Q: A tyrosine on one strand of the target offers both its ring and its backbone to a binder. It belongs to a thioesterase domain-containing protein from Veillonella montpellierensis, and the partner is a 63-residue minibinder.

The target sequence is: MNLLEGLDIQYARLEDDAFESCMKLGSFHAQPFGYLNGGATLAFAEIVGGMMSTAYLEQHRPDEKLMAVGQTVTAQHVNPKQSTGYLYAYGELIKHGKRTHVWSIRMVDENDQLISYITAVNAIIPRKG

The starting binder is: PRRERYKWVNLDPAYLDYLEARERRFRARGDDDEELDEEVERALSRFMAAVKANRKANEELRR

Folding the sequences together gives this model.
């Protein structure tokens, strides 16, 4: 089992420049005292941001044979959450430059309370190594 | 998850297939390899099909 599978992520709304996703929380996502580990939230953001940039590139720039790789993920963790239930992500593509995508992602609980605010930056590079 | 608002999908199988094909192509960097290029394109096509199917299903729920 790899990290992507272990995080238990699902996807609902997948537009060119916006998404809604969720991560089903359990003990795997918990810090030692049962709260959601902020690192798991960062991993969630990096995975979904990369996936959405990949979809954007295939939709809009397929002939350029590009890929998206994570460059920077920055988080403000503003409220705690128990590692139970679901963490919901609402993402918006803020910038789609030639070499960079910037995603803004709000992570909220089941009552739409903000848990973390994320900025994810992907580098856009050729697929050949 | 919030079932009454959306149809939720797991994209892991399709996305993992793409990542594997991408890795094989990336590791062959200095060589032309039409077969590896085609493998990436097929995996991307399947991944995009899953994305578009989910998008269409959710558009129908909003009507």
């Amino acid at each position: 089992m790899n990290l992507l599978e272990g995080l238990d992520i699902q996807y609902a709304r997948l537009e060119d420049d916006a998404f809604e996703s969720c991560m089903k929380l359990g003990s795997f996502h918990a810090q030692p005292f049962g709260y959601l580990n902020g690192g798991a939230t960062l991993a969630f953001a990096e995975i979904v941001g990369g996936m959405m940039s990949t979809a954007y590139l295939e939709q809009h720039r397929p002939d350029e044979k590009l890929m998206a790789v994570g460059q920077t993920v920055t988080a403000q963790h503003v409220n705690p959450k128990q590692s139970t239930g679901y963490l919901y992500a609402y993402g918006e593509l803020i910038k789609h430059g030639k070499r960079t995508h910037v995603w803004s992602i709000r992570m909220v609980d089941e009552n739409d309370q903000l848990i973390s605010y994320i900025t994810a930056v992907n580098a856009i590079i050729p697929r050949k190594g | 998850p919030r079932r009454e608002r959306y149809k939720w999908v797991n994209l892991d199988p399709a996305y993992l297939d793409y990542l594997e094909a991408r890795e094989r192509r990336f590791r062959a960097r200095g060589d032309d390899d039409e077969e590896l290029d085609e493998e990436v394109e097929r995996a991307l096509s399947r991944f995009m099909a899953a994305v578009k199917a989910n998008r269409k299903a959710n558009e129908e729920l909003r009507r």

How do they meet?

A: The binder's opening loop runs along the strand carrying that tyrosine, Y11, while its two helices cover the target helix bearing M51, A55 and E58. All structures and binding effects here are computed estimates that await experimental testing.

Q: What does the replacement R2V do? In the binder's opening loop, R2 lies against target Y88, hydrogen bonds to Y90 and the D109 backbone, and forms a salt bridge with D112.

A: Predicted affinity is essentially unchanged, so the parent sequence stays. Valine only grazes Y88, but binder R3 takes over the contacts with Y88, D109 and D112, which probably compensates.

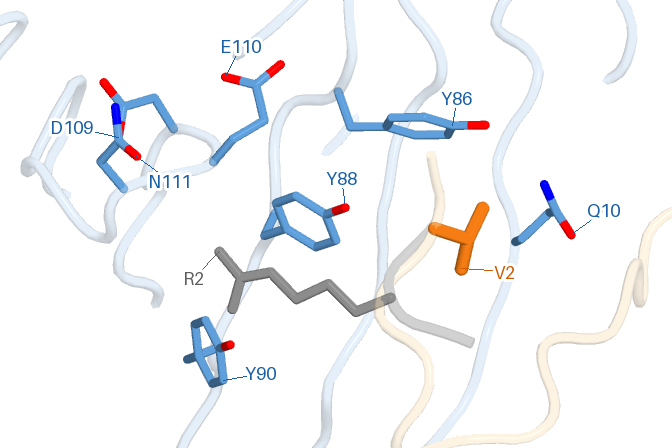
R2V near target Y88, Y90 and D109, with the old side chain gray, the new one orange and target residues blue. In every panel, a dashed line is a polar contact in that particular model; the text goes by what most predictions agree on, which may be fewer bonds.

Q: And Y6R? This loop tyrosine touches target A12 and R13 and hydrogen bonds to E20.

A: It is predicted to boost binding, and this design becomes the parent sequence. Arginine forms a salt bridge with E20, whose negative charge plausibly favors it over a neutral hydroxyl. Binder R3 also displaces R2 at target Y88, Y90 and D109.

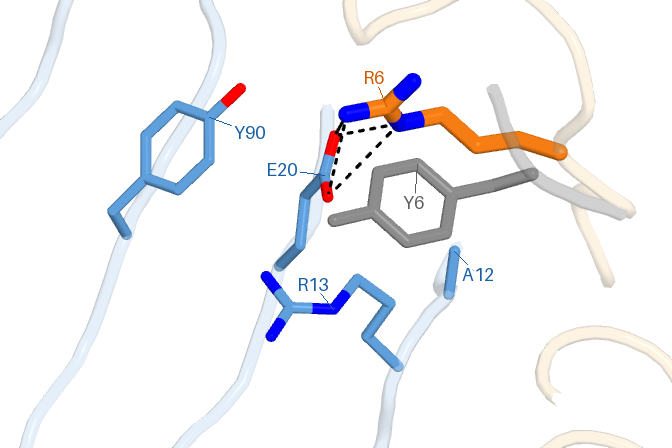
Y6R with target A12, R13 and E20.

Q: In the binder's first helix, R25 rests against target K128. How does R25F fare?

A: Predicted affinity stays about level, and the replacement is not kept. Phenylalanine reaches target R127 as well as K128, but binder F26 loses its contacts with M67, K128 and G129, so gains and losses may cancel.

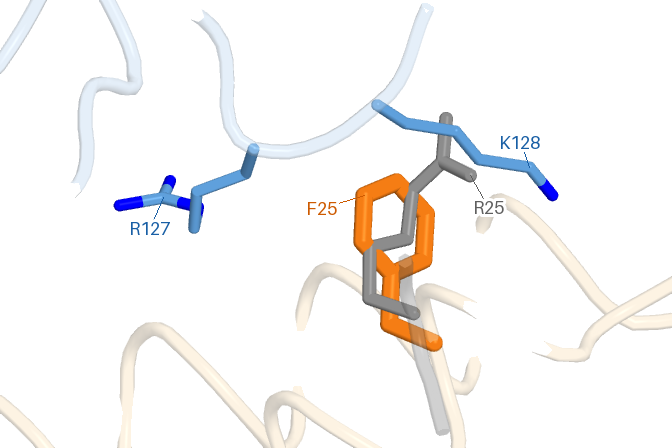
R25F beside target R127 and K128.

Q: What about R29S, between the binder's helices, where arginine touches the target's terminal G129?

A: No real change in binding is predicted, and the parent sequence stands. Serine makes no lasting contact with the target, suggesting that the old one contributes little.

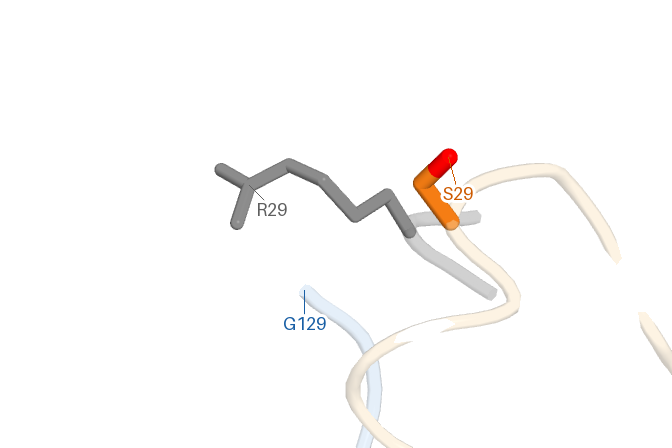
R29S near target G129.

Q: Does R25Y alter things at the binder position lying against target K128?

A: Predicted affinity hardly moves, so R25 stays. Like phenylalanine, tyrosine meets R127 and K128. Hydrogen bonds from binder Y15 and R22 to the target backbone disappear without an evident net cost.

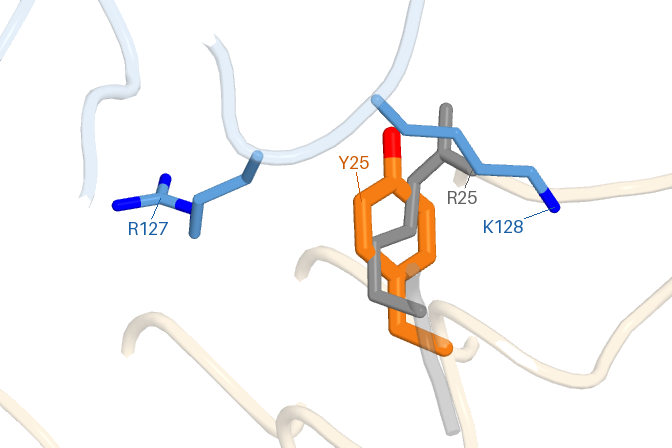
R25Y beside target R127 and K128.

Q: Just before the first helix, binder L11 sits against target Y11 and M51. What follows from L11K?

A: Predicted affinity is far lower, and the design is dropped. No reliable bound arrangement emerges, so new contacts cannot be described. The likely problem is a charge placed between an aromatic ring and a methionine, which do little to replace the water it must shed.

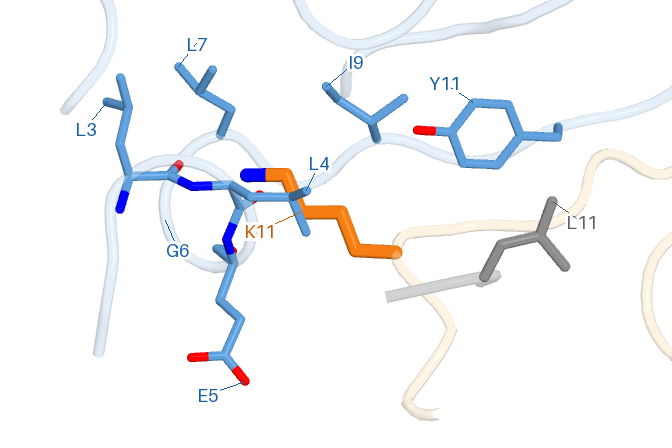
L11K laid onto the parent sequence's pose, near target L4, I9 and Y11.

Q: In the binder's second helix, N58 only brushes target A12 and R13. What does N58Q bring?

A: It leaves predicted binding much the same and is not adopted. The longer amide hydrogen bonds to the A12 backbone, but binder N54 loses its bond to Y11 and gains one to A12. This looks like a reshuffling of similar interactions.

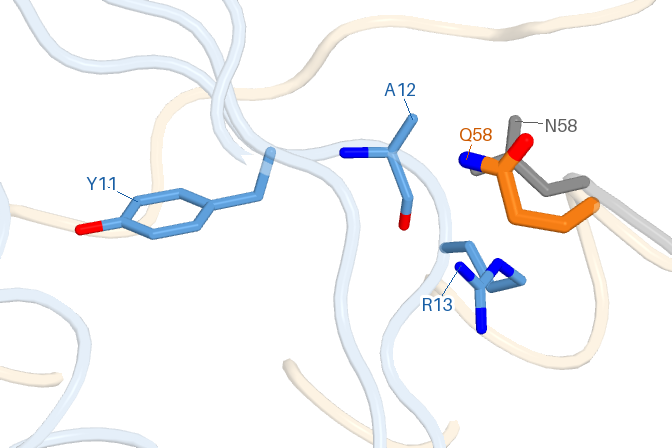
N58Q with target Y11, A12 and R13.

Q: And L44H, in the same helix, where leucine lies against target E58?

A: This is predicted to diminish binding sharply, so leucine stays. Histidine keeps the contact and even hydrogen bonds to E58, while binder R22 loses its hold on target M67 and A68. A flat, polar ring may fit poorly here, and the added bond does not rescue it.

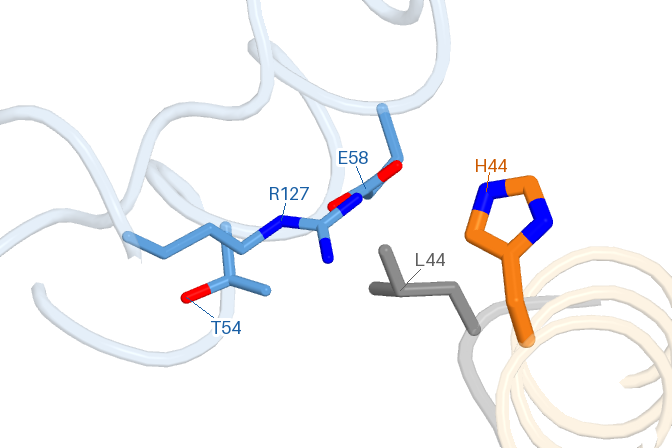
L44H among target T54, E58 and R127.

Q: Binder L16, in the first helix, touches target L4 and E5. How does L16R compare?

A: The two have similar predicted affinity, and the parent sequence is retained. Arginine forms a salt bridge with E5, but both it and binder Y15 lose contact with L4. A charge pair seems to be traded evenly for nonpolar contact.

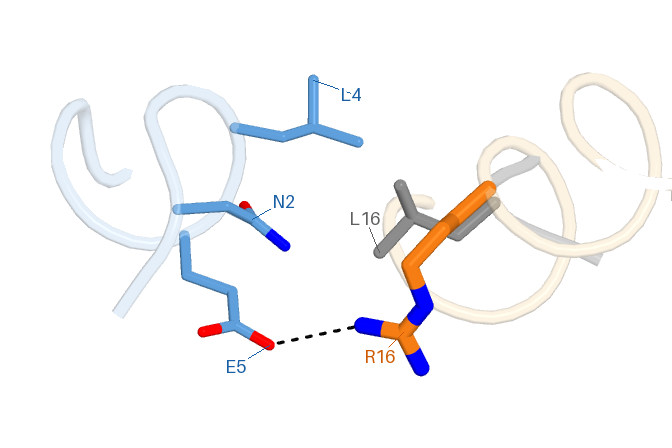
L16R beside target L4 and E5.

Q: What happens with R25M, again replacing the binder arginine next to target K128?

A: Little changes in predicted affinity, and methionine is not carried forward. It touches target R127 instead. With charged, aromatic and flexible nonpolar side chains all faring alike, this position appears permissive.

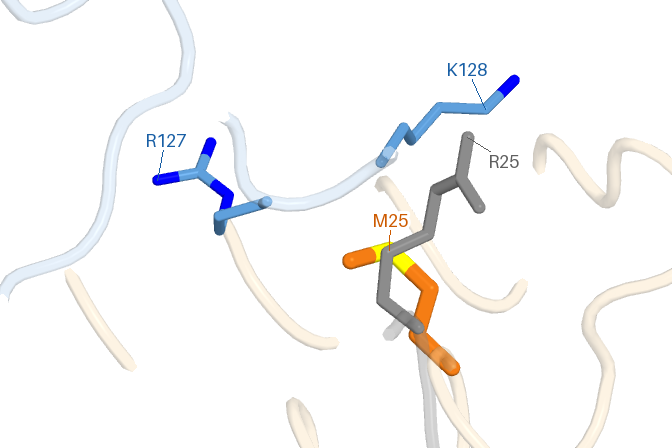
R25M near target R127 and K128.

Q: From the second helix, binder F47 covers target M51 and A55. What is the effect of F47H?

A: Predicted affinity is lower, so F47 remains. Histidine scarcely reaches M51, and binder L11 and Y15 lose contact with target Y11 and L4, respectively. The smaller, more polar ring probably covers this hydrophobic patch poorly and unsettles its neighbors.

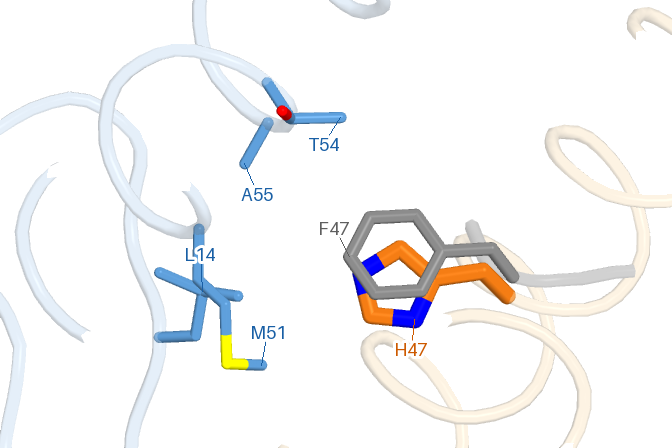
F47H with target M51, T54 and A55.

Q: How about R22I? This arginine in the binder's first helix touches target M67 and hydrogen bonds to the A68 backbone.

A: Binding is predicted to hold steady, and the parent sequence stays. Isoleucine cannot make that bond, but it touches both M67 and R127. Nonpolar contact apparently serves about as well.

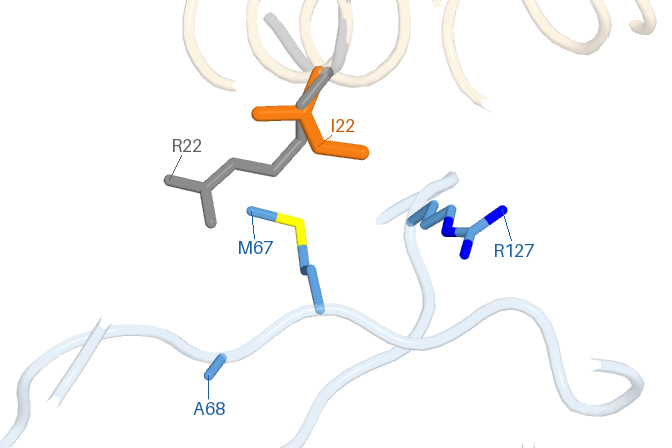
R22I with target M67, A68 and R127.

Q: What does N58D do where the binder's asparagine lightly meets target A12 and R13?

A: It makes no appreciable difference to predicted affinity and is set aside. Aspartate lies against R13 and hydrogen bonds to its backbone. No salt bridge appears, which may be why the opposite charges bring no advantage.

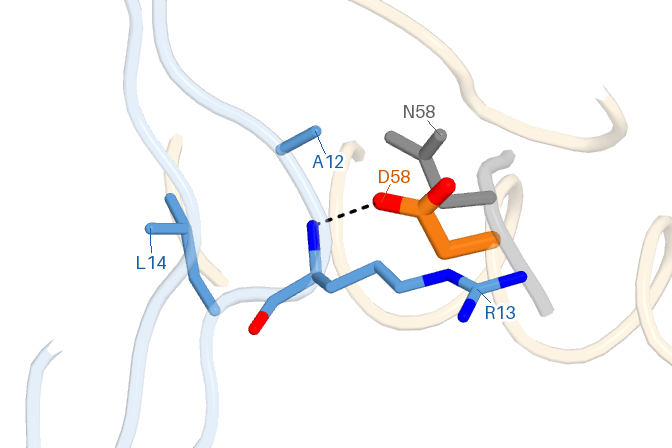
N58D near target A12, R13 and L14.

Q: Binder F26, in the first helix, contacts target M67, K128 and G129, with a backbone hydrogen bond to G129. What comes of F26A?

A: Predicted affinity is about the same, and the design is not taken forward. Alanine gives up those contacts and just skims target R127. The ring's interactions with M67 and the target's tail therefore seem dispensable.

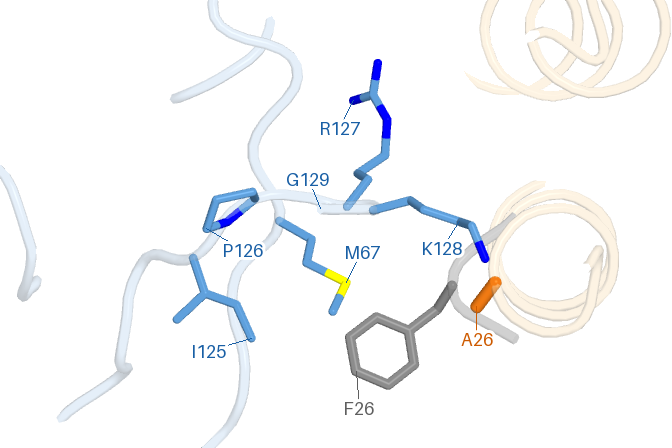
F26A near target M67, R127, K128 and G129.

Q: And L44Y, replacing the binder leucine that rests on target E58?

A: The replacement is predicted to diminish binding greatly and is discarded. Tyrosine still touches E58 and adds a hydrogen bond to the A55 backbone. The contacts alone do not explain the drop, though together with histidine it suggests that polar rings suit this space less well than leucine.

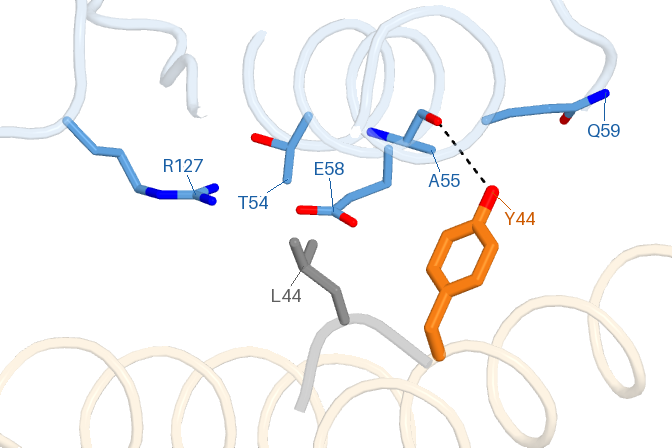
L44Y among target A55, E58 and Q59.

Q: What about N58M, at the binder's light contact with target A12 and R13?

A: Predicted binding is comparable, so asparagine stays. Methionine settles against A12. Since amide, acidic and nonpolar side chains perform similarly, this spot probably contributes little.

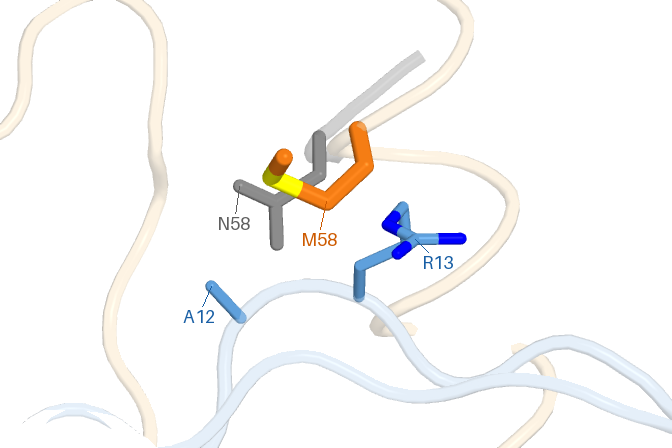
N58M beside target A12 and R13.

Q: How does L11F fare, where the binder's leucine touches target Y11 and M51?

A: Predicted affinity is virtually unaffected, and the parent sequence is kept. Phenylalanine holds both contacts and reaches target L14, which binder N54 no longer touches. Set beside lysine, this suggests that hydrophobic character matters more here than exact shape.

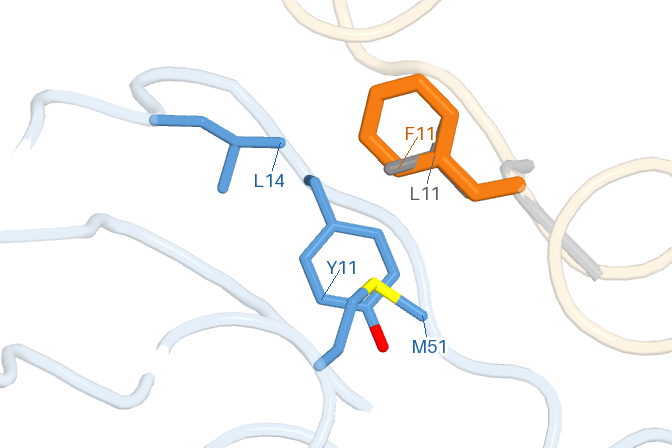
L11F with target Y11, L14 and M51.

Q: In the opening loop, binder V9 lies against target Y11, and their backbones share a hydrogen bond. What does V9M do?

A: Predicted affinity is higher, making this design the parent sequence. Methionine keeps the backbone bond but loses the packing against Y11. Elsewhere, binder R5 bonds to target R13, and binder N54 gains contacts with A12 and the L14 backbone. A subtle reseating may help, but methionine's own contacts do not explain the gain.

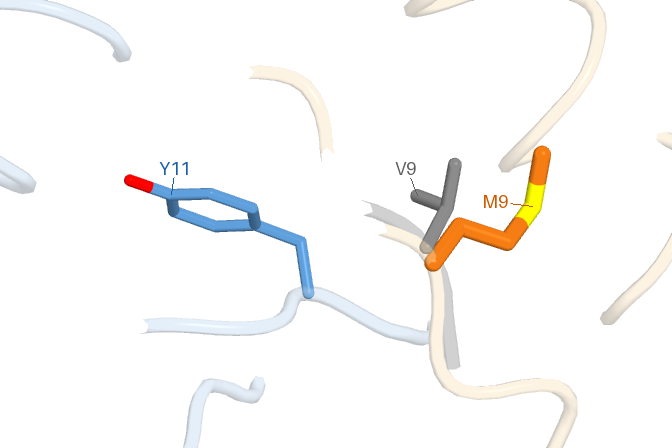
V9M beside target Y11.

Q: Binder W8, in the same loop, spans target Q10, Y11, A12, E20, S21, C22 and Y88. What is the result of W8I?

A: Predicted affinity is much lower, so tryptophan stays. Isoleucine touches only Q10 and A12, and binder R5 and N54 lose their hydrogen bonds to R13. The broad indole ring probably anchors the loop across these strands in a way a small branched side chain cannot.

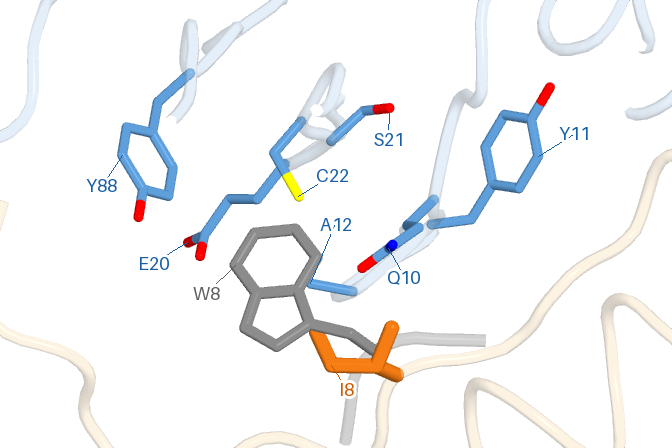
W8I with target Q10, A12, E20, C22 and Y88.

Q: Which design comes out best overall?

A: Y6R+V9M, which has higher predicted affinity than the start and a confidently modelled interface.

Its sequence is: PRRERRKWMNLDPAYLDYLEARERRFRARGDDDEELDEEVERALSRFMAAVKANRKANEELRR

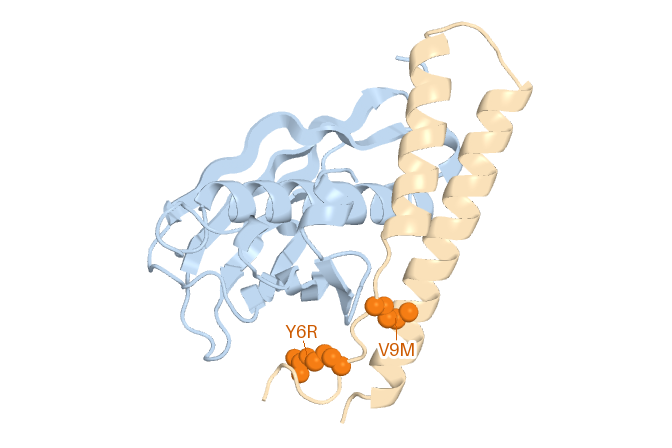
The final complex, with the target pale blue, the binder pale orange and the side chains of Y6R+V9M as orange spheres.

Q: What does this target want from a binder?

A: The predictions favor tryptophan at binder position 8, spread across the target strands, and a hydrophobic residue at 11, leucine or phenylalanine, against target Y11 and M51. In the second helix they favor phenylalanine at 47 over target M51 and A55, and leucine at 44 against E58. Arginine at binder position 6, paired with target E20, is preferred to tyrosine, and methionine at 9 is preferred to valine for less clear reasons.

Binder positions 2, 16, 22, 25, 26, 29 and 58 tolerate the replacements tried, with no clear predicted gain. The predictions argue against swapping W8 for a small side chain, putting lysine at 11 or histidine at 47, and introducing polar rings at 44, even when they add a hydrogen bond.